# Editing a minibinder against a VCBS repeat-containing protein

The target, a VCBS repeat-containing protein from Bacteroidota: MKNILILLLTISAFNLTAQTNHPNIANTGTNTNAFIPKGWKMIYQAHGDLNKDNLVDEALIIENTNPKNIIKNDGMGGDKLNVNPRILLILLKQKSGYQLIAQNQKFIPTENDTVTTCLTDPLQETKAVDILRGALVLSYQYWLSCGSYEVSSVDYTFRYQNNKFQLIGFDQSGYSRSSGEKSATSINFSTQKISSTYGGNMFDEKADKPKTTWKKLNWKKLLTLDEMNEDWATKLADL

The starting binder, 80 residues long: MAKQIYRISAWIEEDRPDGVLAVLGFEDENGEIVSDYEFFAPNSVSREDVDRLLAAQAGRETDDQEAVGMAFKEAIKRAA

Computed backbone of the complex, before any changes:
């Protein structure tokens, strides 16, 4: 009797947390504006051919405009933290109009972070989203406005294949704002190779010659955009 | 177990249409800046007040960067 009642309360709590702030987004539309729900704004846009049909496809990042997601911060960092969710929308051009084929919220960083309050908007100093040679590229920069002097940037490259966006590349670079020492890691998931470069300096091109090393990656399956999250971002950075 | 002592550098990094980006840099014993704290001062804070707040920090020493940063953030808020 008591165990059944406890289980029902637990199920109700999980059901409430399973309901997200994810808006209902149109599946088709005549233009990109048709896919932006009320209360959201487009903040980034990229154009290119994702599915090799010679039509210009669209990748958008939209952001919610809810004032309740502007949080007061009494700690380090800005006085207000904007944690409005952001959604990547991918639209394939049709004969007329567009079709929504993918969306992602969980891998798109918000402007601010309530745990790392000095983290600057990861999208602000990048292209954020781009379509390069038919590949979708997401780009983030990690700049802390307090404490750390290390700066890093990452690019995630996805190809639309097998009706999903498969991760084909990961590129990470970093430098010290004090010494100018820089490093880079590049992962090609198609060739299963990791290259790492060390010893360069962004302030002094006459510094020691940078050195590149390689190792093999023995992964049998490509990750997809739908599988990407903070845990995978950390794992890829540590390879 | 000696704490690291930092000397404070202070400057305006950037002028923006809506305010200025002020910076406190923390120098190690060799005079190298090894960390910094950035502060946005909106246009409601006069440039004269930003310069005064920065000048009050420059050249001082600390073993607690966060305490200095929090006090400076509060001083900007009071001047707004």
């Amino acid at each position: 009797m008591k165990n059944i009642l406890i289980l029902l309360l637990t199920i109700s709590a999980f059901n409430l947390t399973a309901q997200t702030n994810h808006p209902n987004i149109a599946n088709t539309g005549t233009n990109t504006n048709a896919f932006i729900p009320k209360g959201w704004k487009m903040i980034y846009q990229a154009h290119g051919d994702l599915n090799k049909d010679n039509l210009v496809d669209e990748a958008l990042i939209i952001e919610n405009t809810n004032p309740k997601n502007i949080i007061k911060n009494d700690g380090m960092g800005g006085d207000k933290l904007n944690v409005n969710p952001r959604i990547l929308l991918i639209l394939l051009k049709q004969k007329s109009g567009y079709q929504l084929i993918a969306q992602n919220q969980k891998f798109i960083p918000t402007e601010n972070d309530t745990v790392t309050t000095c983290l600057t908007d990861p999208l602000q100093e990048t292209k954020a989203v781009d379509i390069l040679r038919g590949a979708l590229v997401l780009s983030y920069q990690y700049w802390l406005s307090c404490g750390s002097y290390e700066v890093s940037s990452v690019d995630y490259t996805f190809r639309y294949q097998n009706n999903k966006f498969q991760l084909i590349g990961f590129d990470q670079s970093g430098y010290s704002r004090s010494s100018g020492e820089k490093s880079a890691t590049s992962i090609n998931f198609s060739t299963q190779k990791i290259s790492s470069t060390y010893g360069g300096n962004m302030f002094d091109e006459k510094a020691d010659k940078p050195k590149t090393t390689w190792k093999k990656l023995n992964w049998k399956k490509l990750l997809t955009l739908d599988e990407m999250n903070e845990d995978w971002a950390t794992k890829l950075a540590d390879l | 177990m000696a704490k690291q002592i930092y000397r404070i550098s202070a400057w305006i990094e950037e002028d923006r249409p809506d305010g200025v980006l002020a910076v406190l840099g923390f120098e190690d014993e060799n005079g190298e800046i090894v960390s910094d704290y950035e502060f946005f001062a909106p246009n409601s804070v006069s440039r004269e007040d930003v310069d005064r707040l920065l000048a009050a920090q420059a050249g001082r020493e600390t073993d607690d960067q966060e305490a200095v940063g929090m006090a400076f953030k509060e001083a900007i808020k009071r001047a707004a």

The site consists of target loops spanning N73–D79, W143–Y149 and R177–S179. The binder meets them mainly with strand 3 and helix 2. All structures and binding changes here come from computation, not laboratory measurement.

## Trial 1: D to I at position 36, E to K at position 38

Problem: What follows from replacing two acids on strand 3?

Solution: The edits are predicted to diminish binding. Both acids form salt bridges with target R177, which isoleucine cannot do and lysine may repel. The variant has no reliable pose to confirm this.

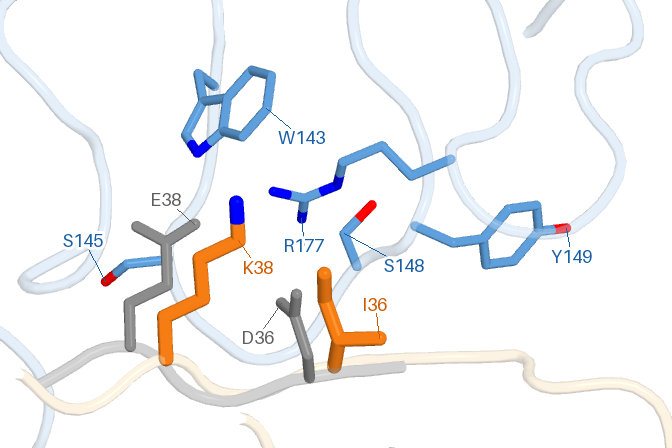
D to I at position 36 and E to K at position 38 near target R177, with old side chains gray, new ones orange and target residues blue. In every panel, a dashed line is a polar contact in that particular model; only those that persist from model to model count as bonds in the text.

## Trial 2: Y to S at position 37, K to H at position 73

Problem: How do serine and histidine fare here?

Solution: The modelled interaction gets weaker, and the pose is uncertain. Binder Y37 rests against target M76, C146 and G147, while binder K73 bonds to target D79 and the G75 and G77 backbone. Shorter replacements probably miss these partners.

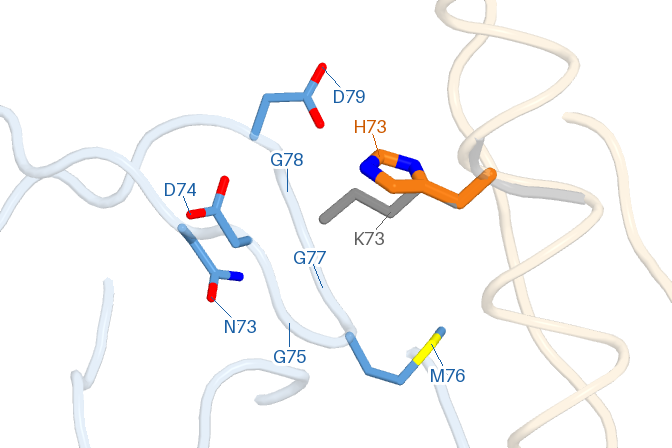
K to H at position 73, overlaid on the earlier pose beside target N73–D79.

## Trial 3: Y to H at position 37, K to Y at position 73

Problem: What if both positions carry rings?

Solution: This is expected to be a weaker binder. Its contacts are unresolved, but histidine offers less hydrophobic surface, and tyrosine lacks lysine's charge for target D79.

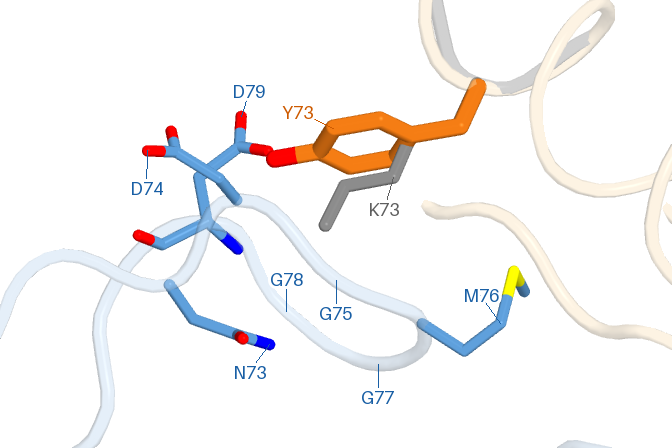
K to Y at position 73, overlaid on the earlier pose beside target N73–D79.

## Trial 4: D to N at position 36, K to M at position 73

Problem: How do similarly sized neutral residues compare?

Solution: They are expected to reduce affinity. No dependable pose emerges, but neither can retain the salt bridges to target R177 and D79.

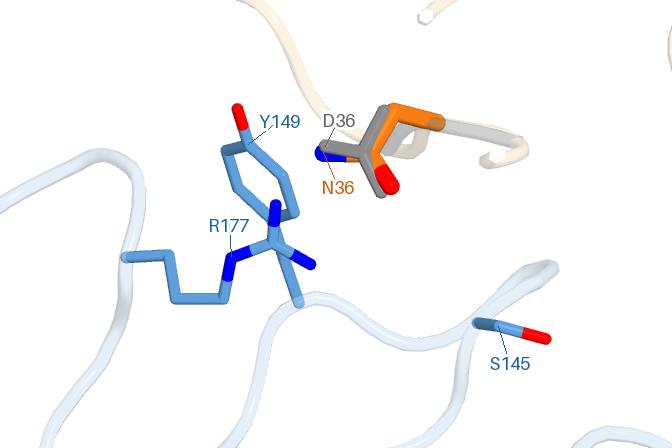
D to N at position 36, overlaid on the earlier pose near target Y149 and R177.

## Trial 5: E to S at position 38, G to S at position 69

Problem: What do two serines do?

Solution: Predicted binding diminishes, with placement uncertain. Serine is probably too short to reach target W143 and R177 as binder E38 does. Binder G69 only grazes target M76.

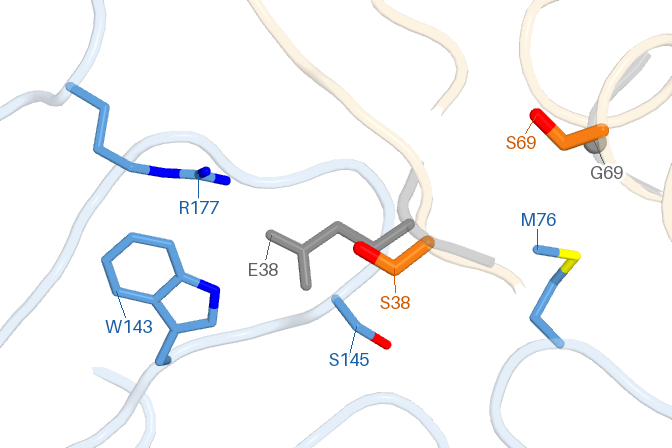
E to S at position 38 and G to S at position 69, with target M76, W143 and R177.

## Trial 6: D to E at position 36, E to Y at position 66

Problem: What comes of a longer acid and a new ring?

Solution: The pair is expected to enhance affinity and is carried forward. Binder E36 keeps aspartate's contacts and adds a hydrogen bond to target Y149. On helix 2, Y66 packs against target M76 and hydrogen-bonds to its backbone, where glutamate hardly made contact. Either edit could be responsible.

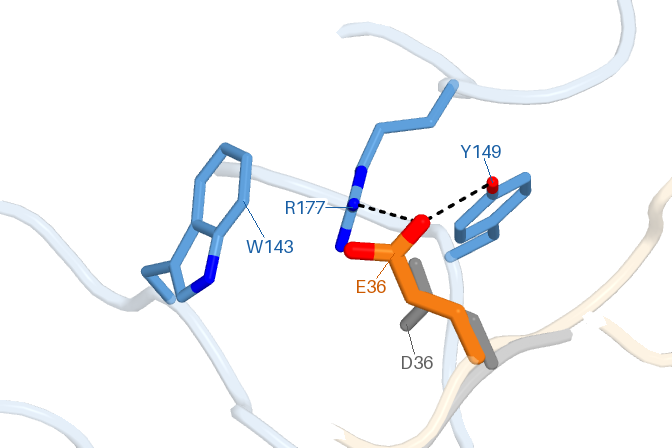
D to E at position 36, with target W143, Y149 and R177.

## Trial 7: E to Q at position 38, G to S at position 69, K to R at position 77

Problem: Do these conservative edits matter?

Solution: Predicted binding is about unchanged, so none is kept. Binder Q38 retains the backbone bond to target S145 and adds packing on W143. Binder S69 meets target M76, while binder R77 finds no stable partner.

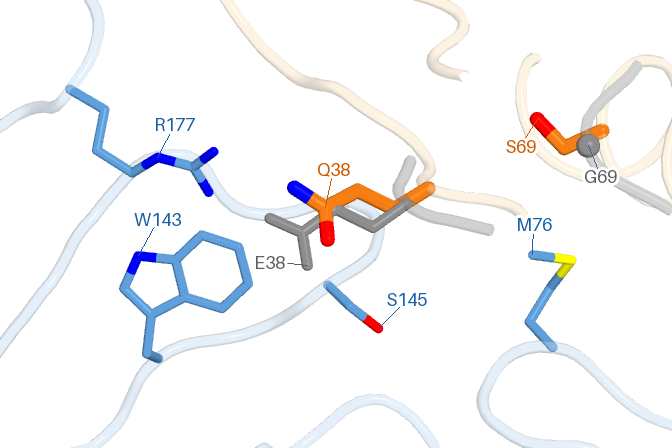
E to Q at position 38 and G to S at position 69, with target M76, W143 and S145.

## Trial 8: E to Q at position 32, Y to Q at position 66

Problem: What do two glutamines change?

Solution: Expected affinity holds level, and the best design so far stays. Binder loop residue Q32 gains hydrogen bonds to target S178, while binder Q66 loses tyrosine's hold on target M76. The effects may cancel.

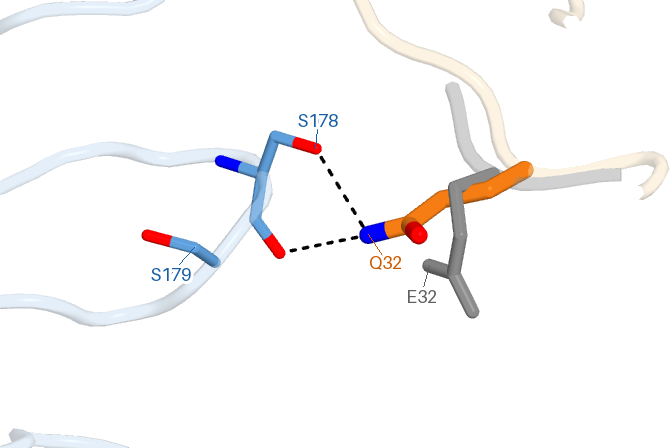
E to Q at position 32, with target S178 and S179.

## Trial 9: E to M at position 32, E to P at position 36

Problem: What if two acids become nonpolar?

Solution: The modelled interaction gets stronger, and both edits are kept. Binder P36 retains the backbone bond to target G147 and packs against S148 and Y149, perhaps also stiffening the strand. Its side chain cannot form polar bonds, but binder E38 takes over the salt bridge to target R177. Binder M32 only brushes target S178, as glutamate did.

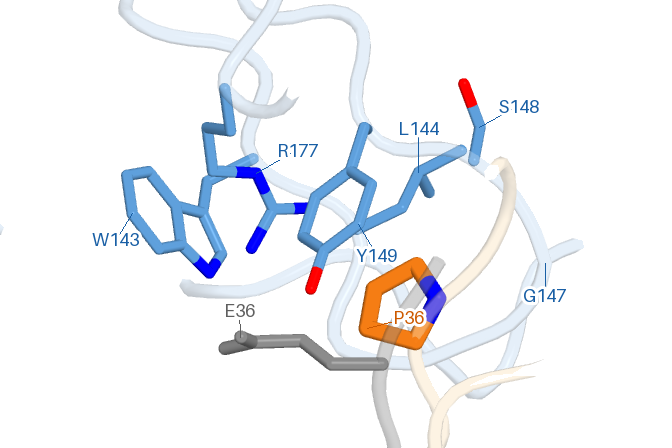
E to P at position 36, with target G147, S148, Y149 and R177.

## Trial 10: V to I at position 34, S to N at position 35, Y to S at position 37

Problem: How does strand 3 respond?

Solution: These edits are predicted to diminish binding. Binder S37 loses the ring's packing on target M76, C146 and G147, a plausible cause. Binder N35 also loosens contact with target G147, and binder position 34 remains peripheral.

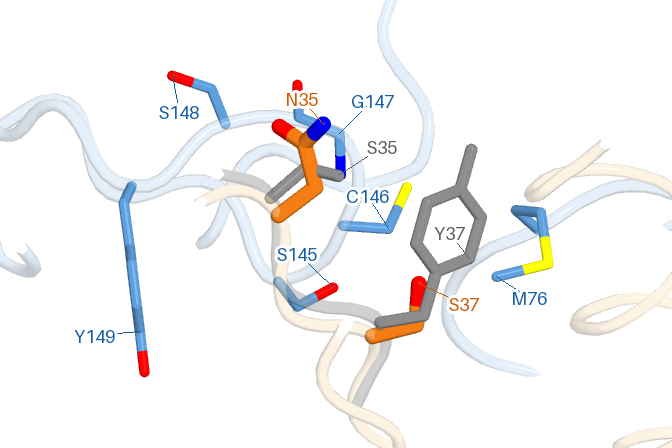
Y to S at position 37 and S to N at position 35, with target M76 and S145–Y149.

## Trial 11: P to A at position 36, Y to E at position 66, M to R at position 70

Problem: What do a small strand residue and two helix charges do?

Solution: They are expected to reduce affinity. Binder Y66 and M70 both cover hydrophobic target M76, which their charged replacements scarcely touch. Binder A36 also loses packing on target S148.

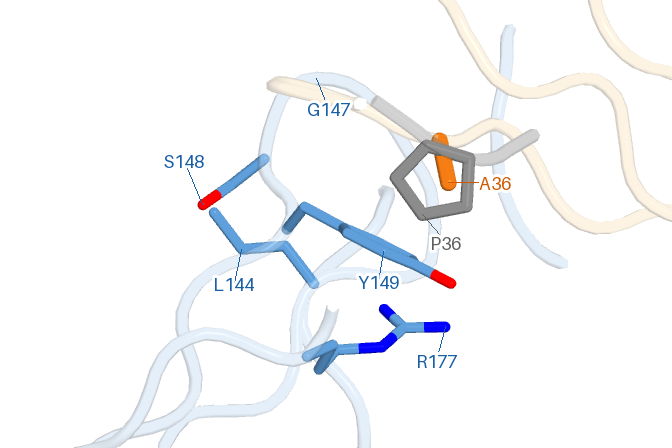
P to A at position 36, with target G147, S148 and Y149.

## Trial 12: P to M at position 36, K to I at position 73, K to M at position 77

Problem: How do these hydrophobic replacements fare?

Solution: The modelled interaction gets far weaker, leaving no trustworthy pose. Both lysines pair with target D79, so losing their charges probably hurts, as may losing proline's rigidity.

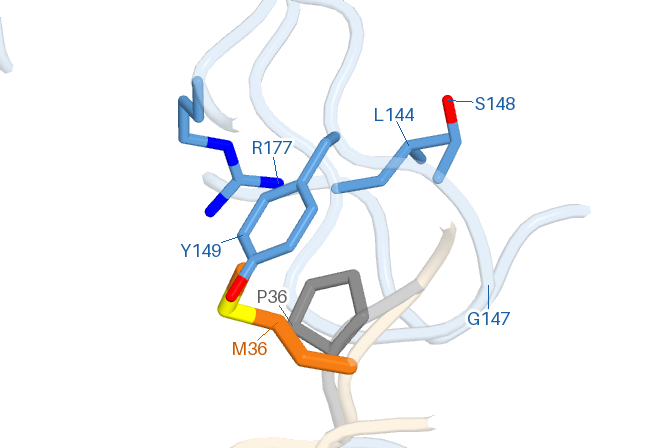
P to M at position 36, overlaid on the earlier pose near target G147–Y149.

## Trial 13: E to D at position 38, M to K at position 70, K to L at position 77

Problem: What happens when charges shift?

Solution: A much weaker binder is expected, and its contacts are unresolved. Aspartate may fall short of target R177, lysine may suit target M76 poorly, and leucine cannot pair with target D79.

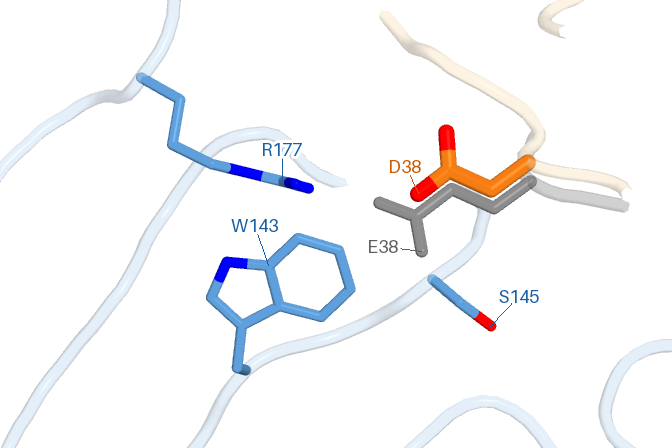
E to D at position 38, with target W143, S145 and R177.

## Trial 14: Y to F at position 37, M to L at position 70

Problem: Do the hydroxyl and sulfur matter?

Solution: Predicted affinity barely moves, and neither edit is kept. Binder F37 and L70 both still contact target M76, suggesting that hydrophobic bulk suffices.

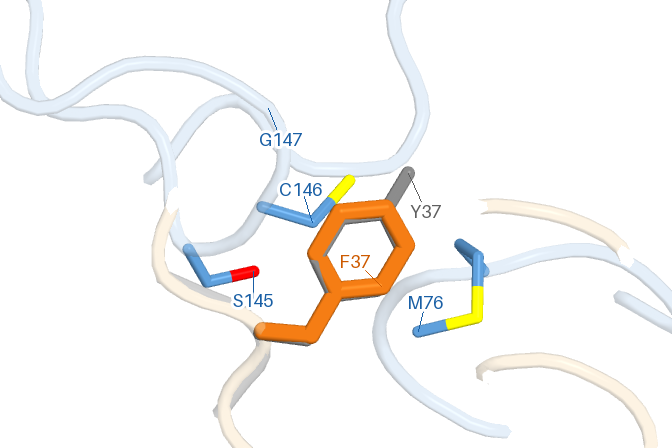
Y to F at position 37, with target M76, C146 and G147.

## Trial 15: F to Y at position 39, D to E at position 51, K to R at position 77

Problem: What do slightly larger relatives do?

Solution: They are predicted to boost binding and are carried forward. Binder F39 lay against target M76, whereas Y39 hydrogen-bonds to target D79. Binder R77 keeps the salt bridge to target D79 and adds a bond to the target's N73 backbone. Binder E51 makes no lasting contact. Other contacts shift too, so credit is unclear.

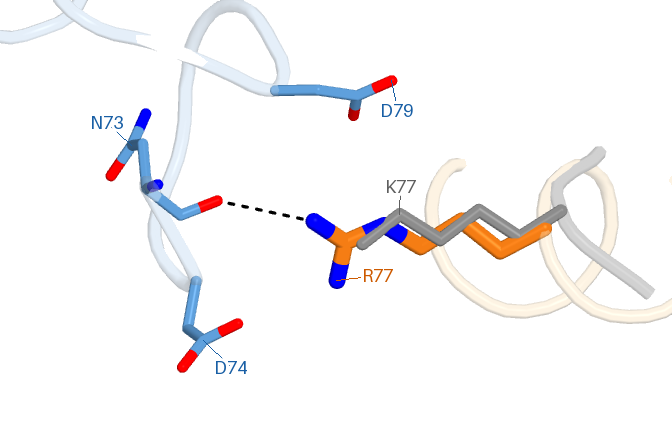
K to R at position 77, with target N73, D74 and D79.

## Trial 16: S to L at position 35, Y to F at position 37, E to R at position 74

Problem: What comes of a more hydrophobic strand and a reversed charge?

Solution: This is expected to be a stronger binder, and all three edits stay. The contacts do not explain why. Binder L35 keeps target G147 but loses S148, binder F37 keeps target M76 but loses a hydrogen bond to G77, and binder R74 has no steady partner.

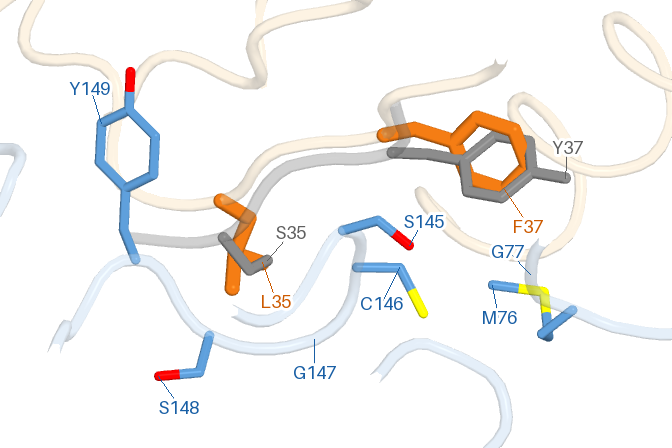
Y to F at position 37 and S to L at position 35, with target M76, G77 and G147.

## Trial 17: S to A at position 9, Y to E at position 66, R to K at position 77

Problem: What happens when two starting residues return alongside an alanine?

Solution: The modelled interaction weakens. Binder K77 pairs with target D74 and D79, where arginine reached only D74, but binder E66 loses tyrosine's packing on target G147. That loss may dominate, though binder position 9, without target contacts, could act indirectly.

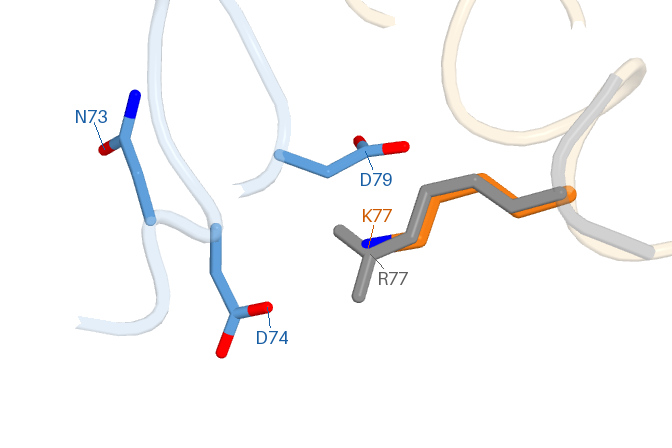
R to K at position 77, with target N73, D74 and D79.

## What this target wants

The best design overall, from trial 16, is predicted to bind far more strongly than the start: MAKQIYRISAWIEEDRPDGVLAVLGFEDENGMIVLPFEYFAPNSVSREDVERLLAAQAGRETDDQYAVGMAFKRAIRRAA

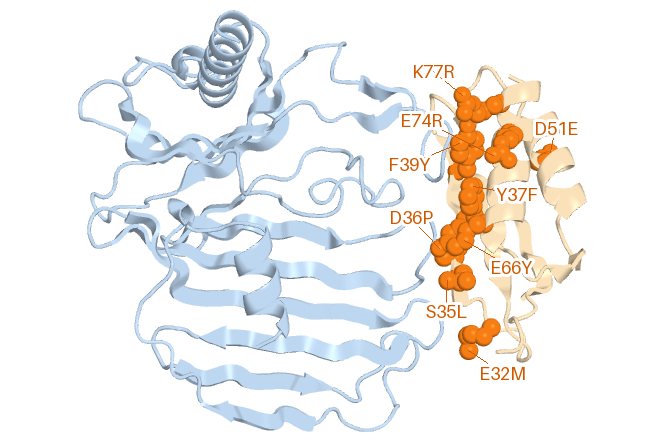
The final complex, with the target pale blue, the binder pale orange and changed side chains as orange spheres.

The predictions favor surrounding target M76 with aromatic rings at binder positions 37 and 66 and methionine or leucine at 70. Near target D74 and D79, they favor binder K73, a positive residue at 77 and tyrosine at 39. On strand 3, they favor proline at 36 against target S148 and Y149, and glutamate at 38 to reach target W143 and R177.

The predictions argue against replacing binder K73, removing the charge at 77, placing serine or histidine at 37, shortening or reversing the acid at 38, and putting charges at 66 or 70. Every trial combines edits, so each single-position preference remains an inference.